# Substitutions in a nanobody against a GyrI-like protein

A site built from helices, strand segments and loops poses a mixed chemical problem. A binder must cover aromatic and aliphatic side chains while giving the charged and polar groups between them partners to replace water. Our target, a GyrI-like domain-containing protein from Campylobacterales, offers such a site.

Target sequence: MRYEKVNLSEKLIVGVKDRTSSLLESEYEEAKIPMLWRTYFQSSILSPIPDECENSPAYALYYEYEDGMSAEYSVLVGTEVSQTKNIKNEYEHTKIQKGEYLRFDASGPLPETVIKLWQDIWKFFEQNKEYERVFRSDFEVYSGEEDVSIYIGIKEV

Starting nanobody (VHH): QVQLQESGGGLVQAGGSLRLSCAASGRTVSTLDMGWFRQAPGKEREFVAAVNGNNGYTYNADSVKGRFTISRDNAKNTVSLQMNSLKPEDTAVYYCAAKDKSVSGGRSKSYWGQGTQVTVSS

This is the structural model for those sequences.
Amino acid sequence: MRYEKVNLSEKLIVGVKDRTSSLLESEYEEAKIPMLWRTYFQSSILSPIPDECENSPAYALYYEYEDGMSAEYSVLVGTEVSQTKNIKNEYEHTKIQKGEYLRFDASGPLPETVIKLWQDIWKFFEQNKEYERVFRSDFEVYSGEEDVSIYIGIKEV
Amino acid sequence: QVQLQESGGGLVQAGGSLRLSCAASGRTVSTLDMGWFRQAPGKEREFVAAVNGNNGYTYNADSVKGRFTISRDNAKNTVSLQMNSLKPEDTAVYYCAAKDKSVSGGRSKSYWGQGTQVTVSS
Repeated sequence: MRYEKVNLSEKLIVGVKDRTSSLLESEYEEAKIPMLWRTYFQSSILSPIPDECENSPAYALYYEYEDGMSAEYSVLVGTEVSQTKNIKNEYEHTKIQKGEYLRFDASGPLPETVIKLWQDIWKFFEQNKEYERVFRSDFEVYSGEEDVSIYIGIKEV
Repeated sequence: QVQLQESGGGLVQAGGSLRLSCAASGRTVSTLDMGWFRQAPGKEREFVAAVNGNNGYTYNADSVKGRFTISRDNAKNTVSLQMNSLKPEDTAVYYCAAKDKSVSGGRSKSYWGQGTQVTVSS
């Protein structure tokens, strides 16, 4: 599996948030993430986000993990902003933490490509002895073509 | 400038089907977040379905899950809504909407079509 180790500066992300779990996401009628993308589209078209960075991709952030992927976590769907002081009431914010990440890239039809990429990443960390996940913030980046990138926060063991 | 033109509305009996189409000009649909909204008389406009331009995911309102399917055709530069098992409560004006997040445009703008009437008779 190909990956690149990258060091990121902090990024401020504004969007719509919910809490979920892998159990809820495995159950069609209980899944929150599809609803969150719907809410993001509806809200952002009706109420543009102030201070949005020019050419920002769409982000899906996973953070506030209770116990890794085995318990609840927060998801925010949104965009990068230059400041958060003008946030409208319907939006929430978080940040991509400064630090080291592994970036995993894939190309192909969505959503199948992003689903498979996550599965390959989970398998990678089961077998990998060099890096440990930190579970602060992990995120998906969509730049408008068939390319998707997933960033996993890590530290070297 | 993005322009959106809906077509495919009409009168249909309950249980029937219709396919709505939204033709876009000025931008490719693959770079737009696009969706359908509807407004029944005396009600607020509500979300029906969307396709996200960035990840290709589709989303449906709960009221239409399993009955409506949104799809994107890049070659025709259209977004379509297949509406099956129609009910009288689906009667509304259906609007195509888009959000332009194109890198070349550098702005987030909202665009609306003029709407197409769907009437479901019992």

None of these binders has been made or assayed; structures and outcomes alike are computed. Numbering is sequential along each chain and follows no antibody scheme. Each step alters the current lead, initially the starting nanobody, whose binding loops are CDR1, CDR2 and CDR3.

## Step 1: asparagine 54 to lysine, alanine 97 to phenylalanine

Asn54 lies in CDR2 and Ala97 in CDR3. The starting design has no reliable pose, so their partners are unknown. Here is what the pair does: it lowers predicted affinity. The variant's placement is also uncertain, leaving the loss unexplained.

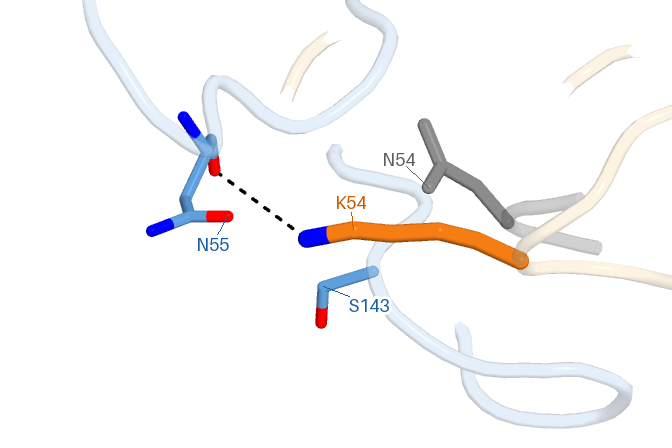
Asparagine 54 to lysine near target Asn55 and Ser143, with the old binder overlaid on the new pose (old side chain gray, new orange, target blue). Each close-up shows one of several predicted models, with close polar atoms joined by dashes; some don't hold up in repeat predictions, and the text doesn't count them.

## Step 2: asparagine 54 to glycine, tyrosine 57 to arginine

CDR2 loses one side chain and trades a ring for a positive charge. Against the target, this variant shows little change in predicted affinity. No dependable pose emerges, and the lead stays.

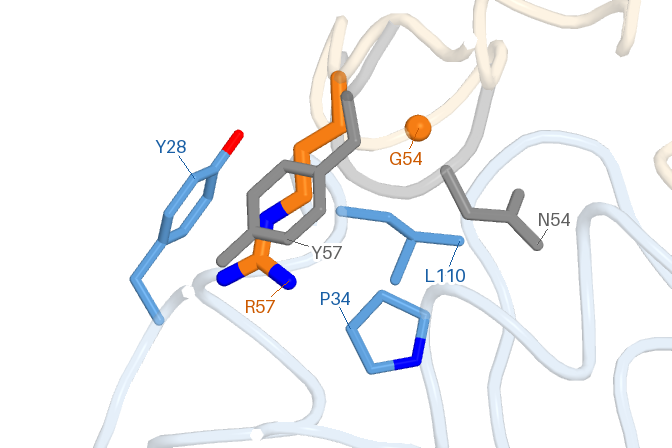
Asparagine 54 to glycine and tyrosine 57 to arginine, overlaid near target Tyr28, Pro34 and Leu110.

## Step 3: glycine 35 to arginine, alanine 50 to tryptophan, lysine 99 to histidine

Small residues in CDR1 and CDR2 become bulky, and CDR3 loses a lysine. Should these substitutions be made, recognition is expected to deteriorate. Crowding is possible, but there is no trustworthy pose to check.

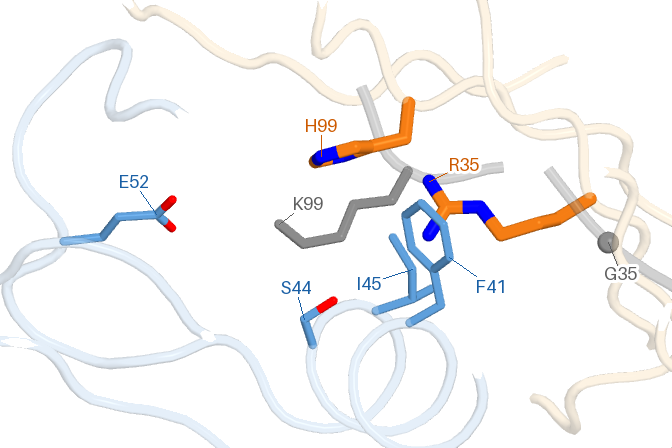
Lysine 99 to histidine and glycine 35 to arginine, with target Phe41, Ser44, Ile45 and Glu52.

## Step 4: serine 30 to tryptophan, glycine 106 to arginine, serine 110 to leucine

One CDR1 residue and two in CDR3 grow larger. With these changes, the nanobody is predicted to bind worse. Its contacts remain unresolved.

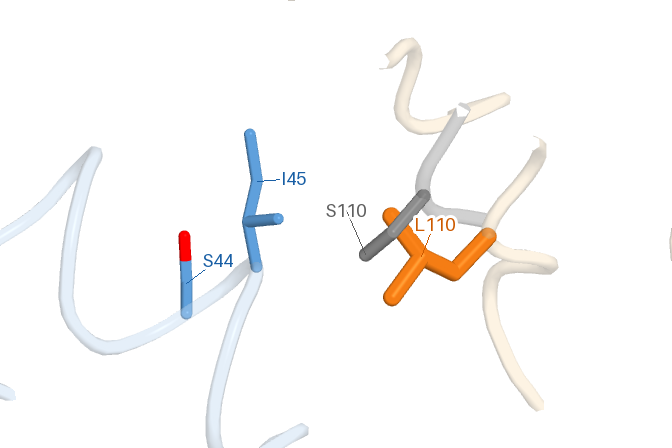
Serine 110 to leucine, with target Ser44 and Ile45.

## Step 5: tyrosine 59 to histidine, lysine 99 to isoleucine

A CDR2 ring shrinks, and a CDR3 charge gives way to hydrocarbon. The modelled binder engages the target less tightly than the current lead, again without a pose to explain why.

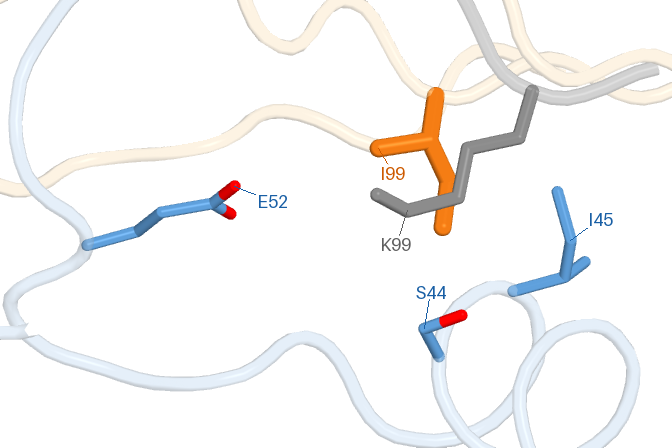
Lysine 99 to isoleucine, with target Ser44, Ile45 and Glu52.

## Step 6: tyrosine 59 to isoleucine, serine 110 to methionine

Two hydroxyl-bearing side chains become nonpolar. The effect is to lower predicted affinity, and the geometry is still too uncertain to interpret.

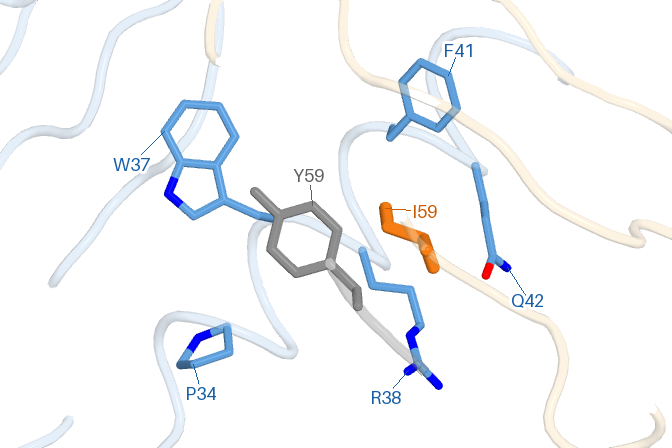
Tyrosine 59 to isoleucine, with target Arg38, Phe41 and Gln42.

## Step 7: tyrosine 59 to tryptophan, valine 103 to threonine

The CDR2 ring grows, and CDR3 acquires a hydroxyl. This variant shows a large gain in predicted affinity and becomes the current lead.

Contacts can now be read. Trp59 rests against target Arg38 and Phe41 and hydrogen-bonds to Gln42, while Thr103 meets target Ser143. An indole plausibly suits this helix by offering both a broad face and an NH donor, although neither substitution is tested alone.

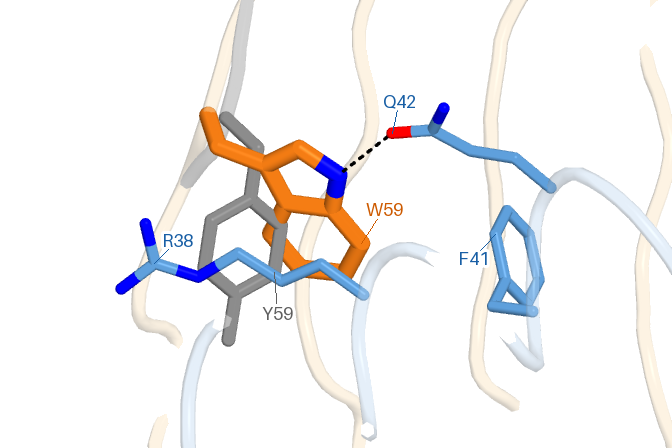
Tyrosine 59 to tryptophan, overlaid near target Arg38, Phe41 and Gln42.

## Step 8: asparagine 55 to histidine, arginine 107 to methionine

Binder Asn55 in CDR2 lies against target Pro111, and Arg107 in CDR3 grazes target Glu54. Should both change, predicted recognition continues about unaltered, so the lead stays.

His55 contacts target Leu110 and Pro111 and bonds to the Leu110 backbone, while Met107 brushes target Asn55. The added hydrogen bond may only repay the cost of displacing water.

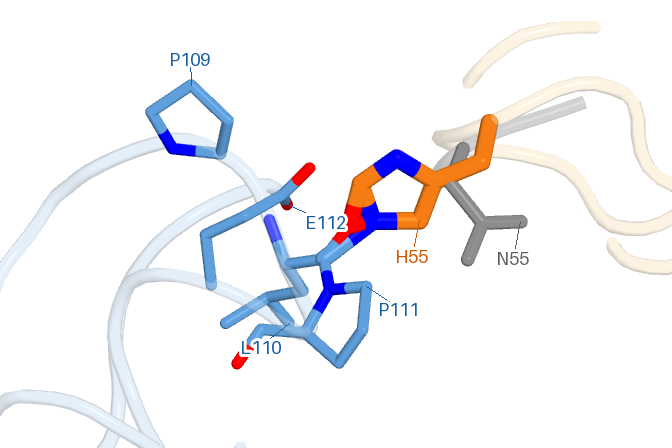
Asparagine 55 to histidine, with target Leu110 and Pro111.

## Step 9: valine 29 to isoleucine, serine 102 to histidine, threonine 103 to valine

Val29 in CDR1 has no stable partner, Ser102 skims target Gly144, and Thr103 touches target Ser143. If all three change, the nanobody is predicted to bind better. This becomes the current lead.

The pose shifts. His102 lies against target Tyr142, Gly144 and Glu145, bonding to the Gly144 backbone. The restored Val103 meets target Asn55, and Ile29 stays unengaged. Elsewhere, binder Arg27 forms a salt bridge with target Glu145, and binder Lys101 gains contact with target Trp37 and a backbone-to-backbone bond with Ala58. Histidine probably fills space that serine cannot, but the gain may belong to the whole rearrangement.

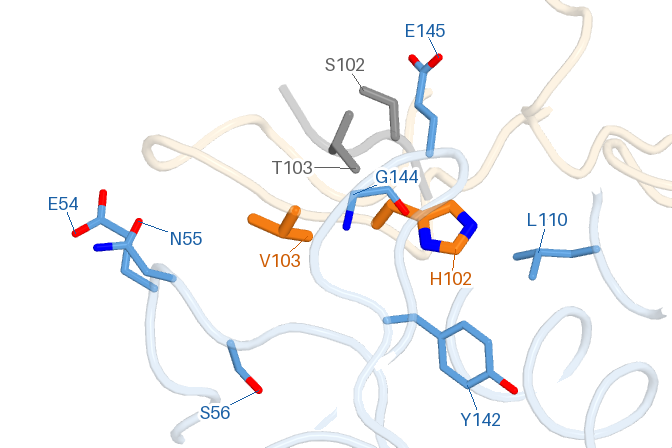
Serine 102 to histidine and threonine 103 to valine, overlaid near target Asn55, Tyr142, Gly144 and Glu145.

## Step 10: asparagine 52 to glutamine, serine 110 to asparagine

Asn52 in CDR2 makes no lasting contact, and Ser110 just reaches target Ile45. The binder bearing both substitutions is predicted to engage more tightly than the current lead, and replaces it.

Gln52 lies along target Arg38, hydrogen-bonding to it and to the Pro34 backbone, while Asn110 settles against target Ile45. The extra reach seems to outweigh two losses: the bond from binder Tyr57 to Arg38, and the packing of binder Lys99 against Ile45.

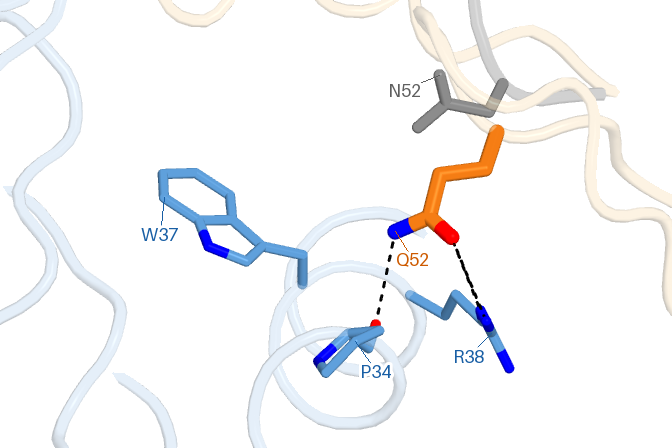
Asparagine 52 to glutamine, with target Pro34, Trp37 and Arg38.

## Step 11: tyrosine 57 to histidine, lysine 109 to aspartate

Tyr57 leans on target Arg38. Lys109 in CDR3 forms a salt bridge with target Glu52 and hydrogen-bonds to Thr79 and the Ser56 backbone. What this pair does is lower predicted affinity.

Asp109 holds none of those partners, His57 only grazes Arg38, and binder Gln52 loses that arginine. Charge reversal near a glutamate is a likely contributor.

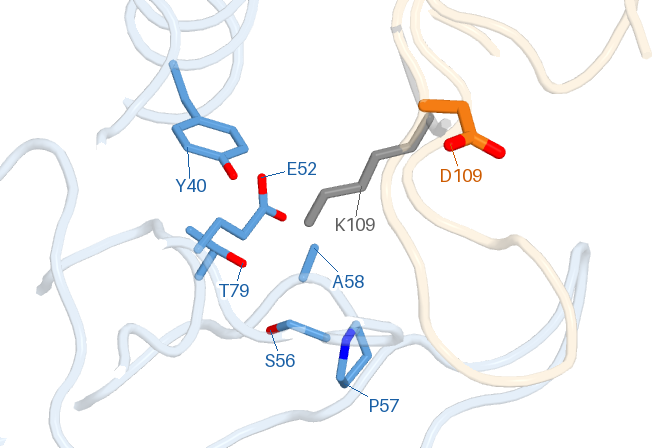
Lysine 109 to aspartate, with target Glu52, Ser56 and Thr79.

## Step 12: tyrosine 57 to asparagine, lysine 99 to glutamate

Tyr57 covers target Arg38, while Lys99 lies across target Tyr40 and Phe41 and bonds to Ser44. The variant shows a large loss in computed affinity.

Glu99 keeps Phe41 and Ser44 but loses Tyr40, and Asn57 scarcely reaches Arg38. Binder Gln52 and Lys101 release target Arg38 and Tyr142, respectively. Both the missing ring and an acid near target Glu52 may be costly.

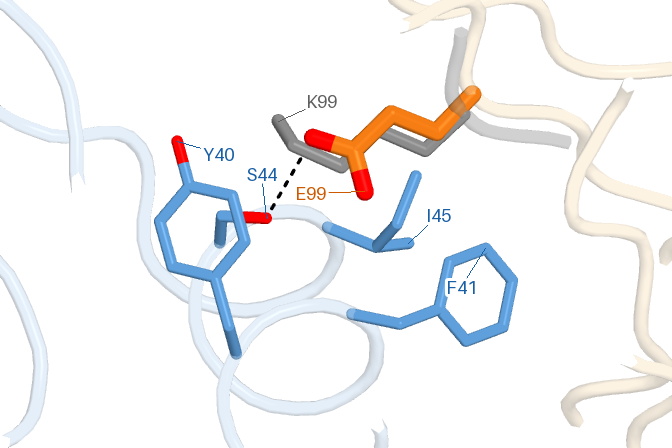
Lysine 99 to glutamate, with target Tyr40, Phe41 and Ser44.

## Step 13: tyrosine 57 to leucine, tryptophan 59 to tyrosine, asparagine 110 to serine

Between them, the old residues touch target Arg38, Phe41, Gln42 and Ile45. Should all three change, recognition is expected to deteriorate sharply.

Tyr59 retains only Arg38, Leu57 brushes target Pro111, and Ser110 skims target Ser44 and Ile45. Binder Arg27 loses its salt bridge, and Gln52 its bond to Arg38. Thinner coverage of the helix probably loosens the wider interface.

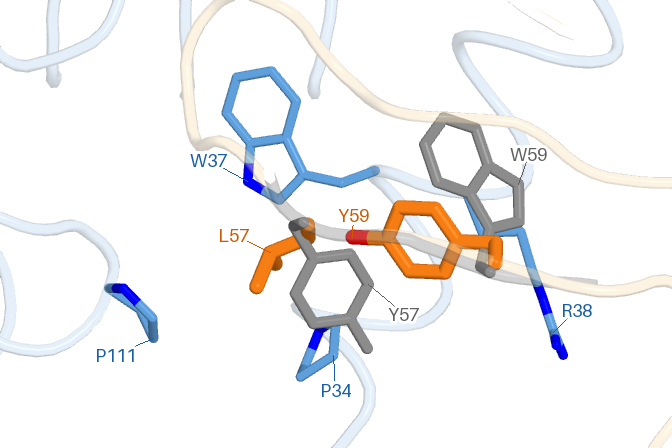
Tryptophan 59 to tyrosine and tyrosine 57 to leucine, overlaid near target Trp37, Arg38 and Pro111.

## Step 14: threonine 28 to isoleucine, aspartate 33 to phenylalanine

In CDR1, Thr28 lightly touches target Glu145 and Asp33 sits against target Phe41. If both turn hydrophobic, the nanobody is predicted to bind far worse.

Phe33 adds contact with target Trp37, and binder Asn110 bonds to the target Ser44 backbone. However, Ile28 has no partner, and binder Arg27, Gln52 and Asn54 all lose packing. The ring may win its contact by displacing its neighbours.

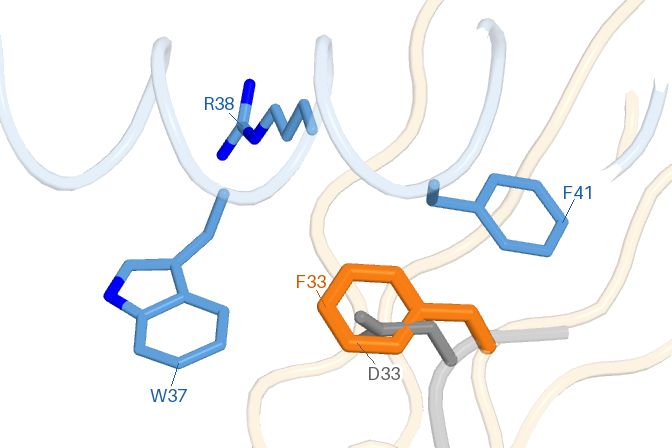
Aspartate 33 to phenylalanine, with target Trp37, Arg38 and Phe41.

## Step 15: lysine 99 to arginine, valine 103 to serine

Lys99 touches target Tyr40, Phe41 and Ser44, and Val103 covers target Asn55, Ser56 and Pro57. The modelled variant engages about as tightly as the current lead, which stays.

Arg99 bonds to Tyr40 and Ser44 and pairs with target Glu52, while binder Arg107 pairs with target Glu54. Yet Ser103 makes only glancing contacts, and binder Gln52 and Lys101 lose target Arg38 and Trp37, respectively. Gains and losses appear to cancel.

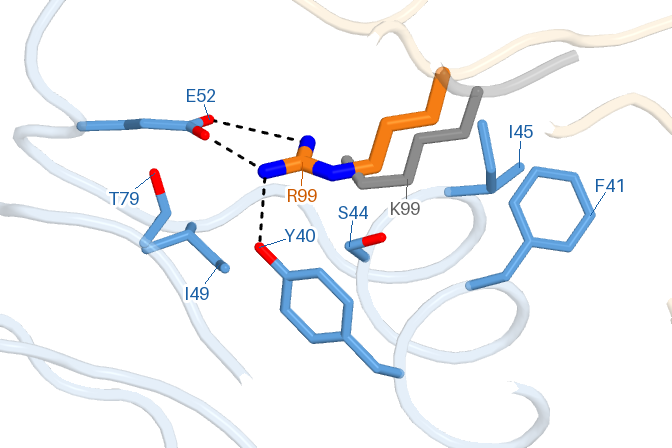
Lysine 99 to arginine, with target Tyr40, Phe41, Ser44 and Glu52.

## Step 16: tyrosine 57 to phenylalanine, lysine 101 to proline

Tyr57 rests on target Arg38. Lys101 contacts target Trp37 and Tyr142 and pairs backbones with Ala58. Together, these substitutions lower predicted affinity.

Phe57 keeps Arg38, but Pro101 merely grazes Trp37 and Ala58, and binder His102 and Val103 lose some packing. Proline, which lacks a backbone NH and constrains the loop, is the likelier cause.

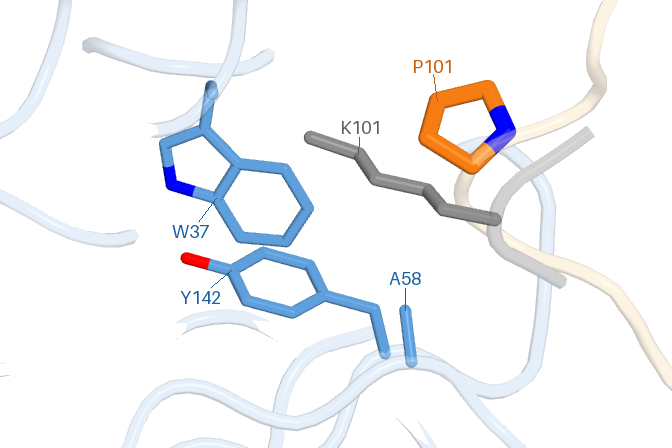
Lysine 101 to proline, with target Trp37, Ala58 and Tyr142.

## What this target wants

The best design comes from step 10 and is predicted to bind far better than the start, with a confidently modelled interface. Its new residues are Ile29, Gln52, Trp59, His102 and Asn110.

Final sequence: QVQLQESGGGLVQAGGSLRLSCAASGRTISTLDMGWFRQAPGKEREFVAAVQGNNGYTWNADSVKGRFTISRDNAKNTVSLQMNSLKPEDTAVYYCAAKDKHVSGGRSKNYWGQGTQVTVSS

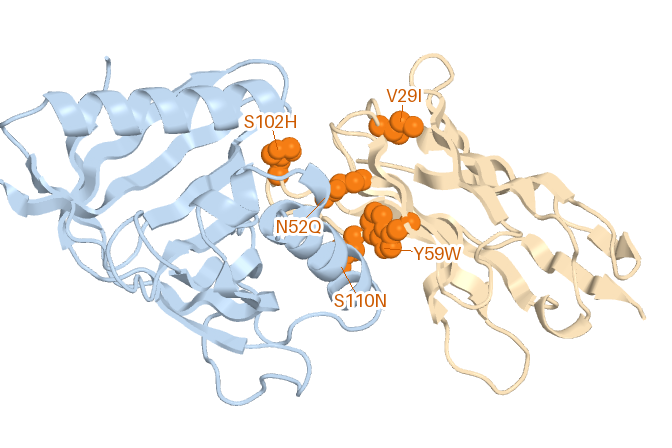
The final complex, with the target pale blue, the binder pale orange and side chains that differ from the start as orange spheres.

Because substitutions come in groups, preferences at single positions are inferences. Along the target's helical face, the predictions favor tryptophan at binder position 59, with glutamine at 52 and tyrosine at 57, all gathered around target Arg38. Target Phe41, Ile45 and Leu46 take hydrophobic cover from framework Phe37, helped at Ile45 by binder Ala97, Asn110 and Trp112.

In CDR3, they favor long positive side chains at 99 and 109 near target Glu52, a backbone at 101 free to bond with target Ala58, histidine at 102 beside target Tyr142, and valine at 103 against the target's Asn55 loop. Binder Arg27 supplies a countercharge for target Glu145.

The predictions argue against acids at binder positions 99 and 109, proline at 101, a bulky ring at 33, and smaller residues at 57 and 59. They favor adding contacts while keeping most of the existing network intact.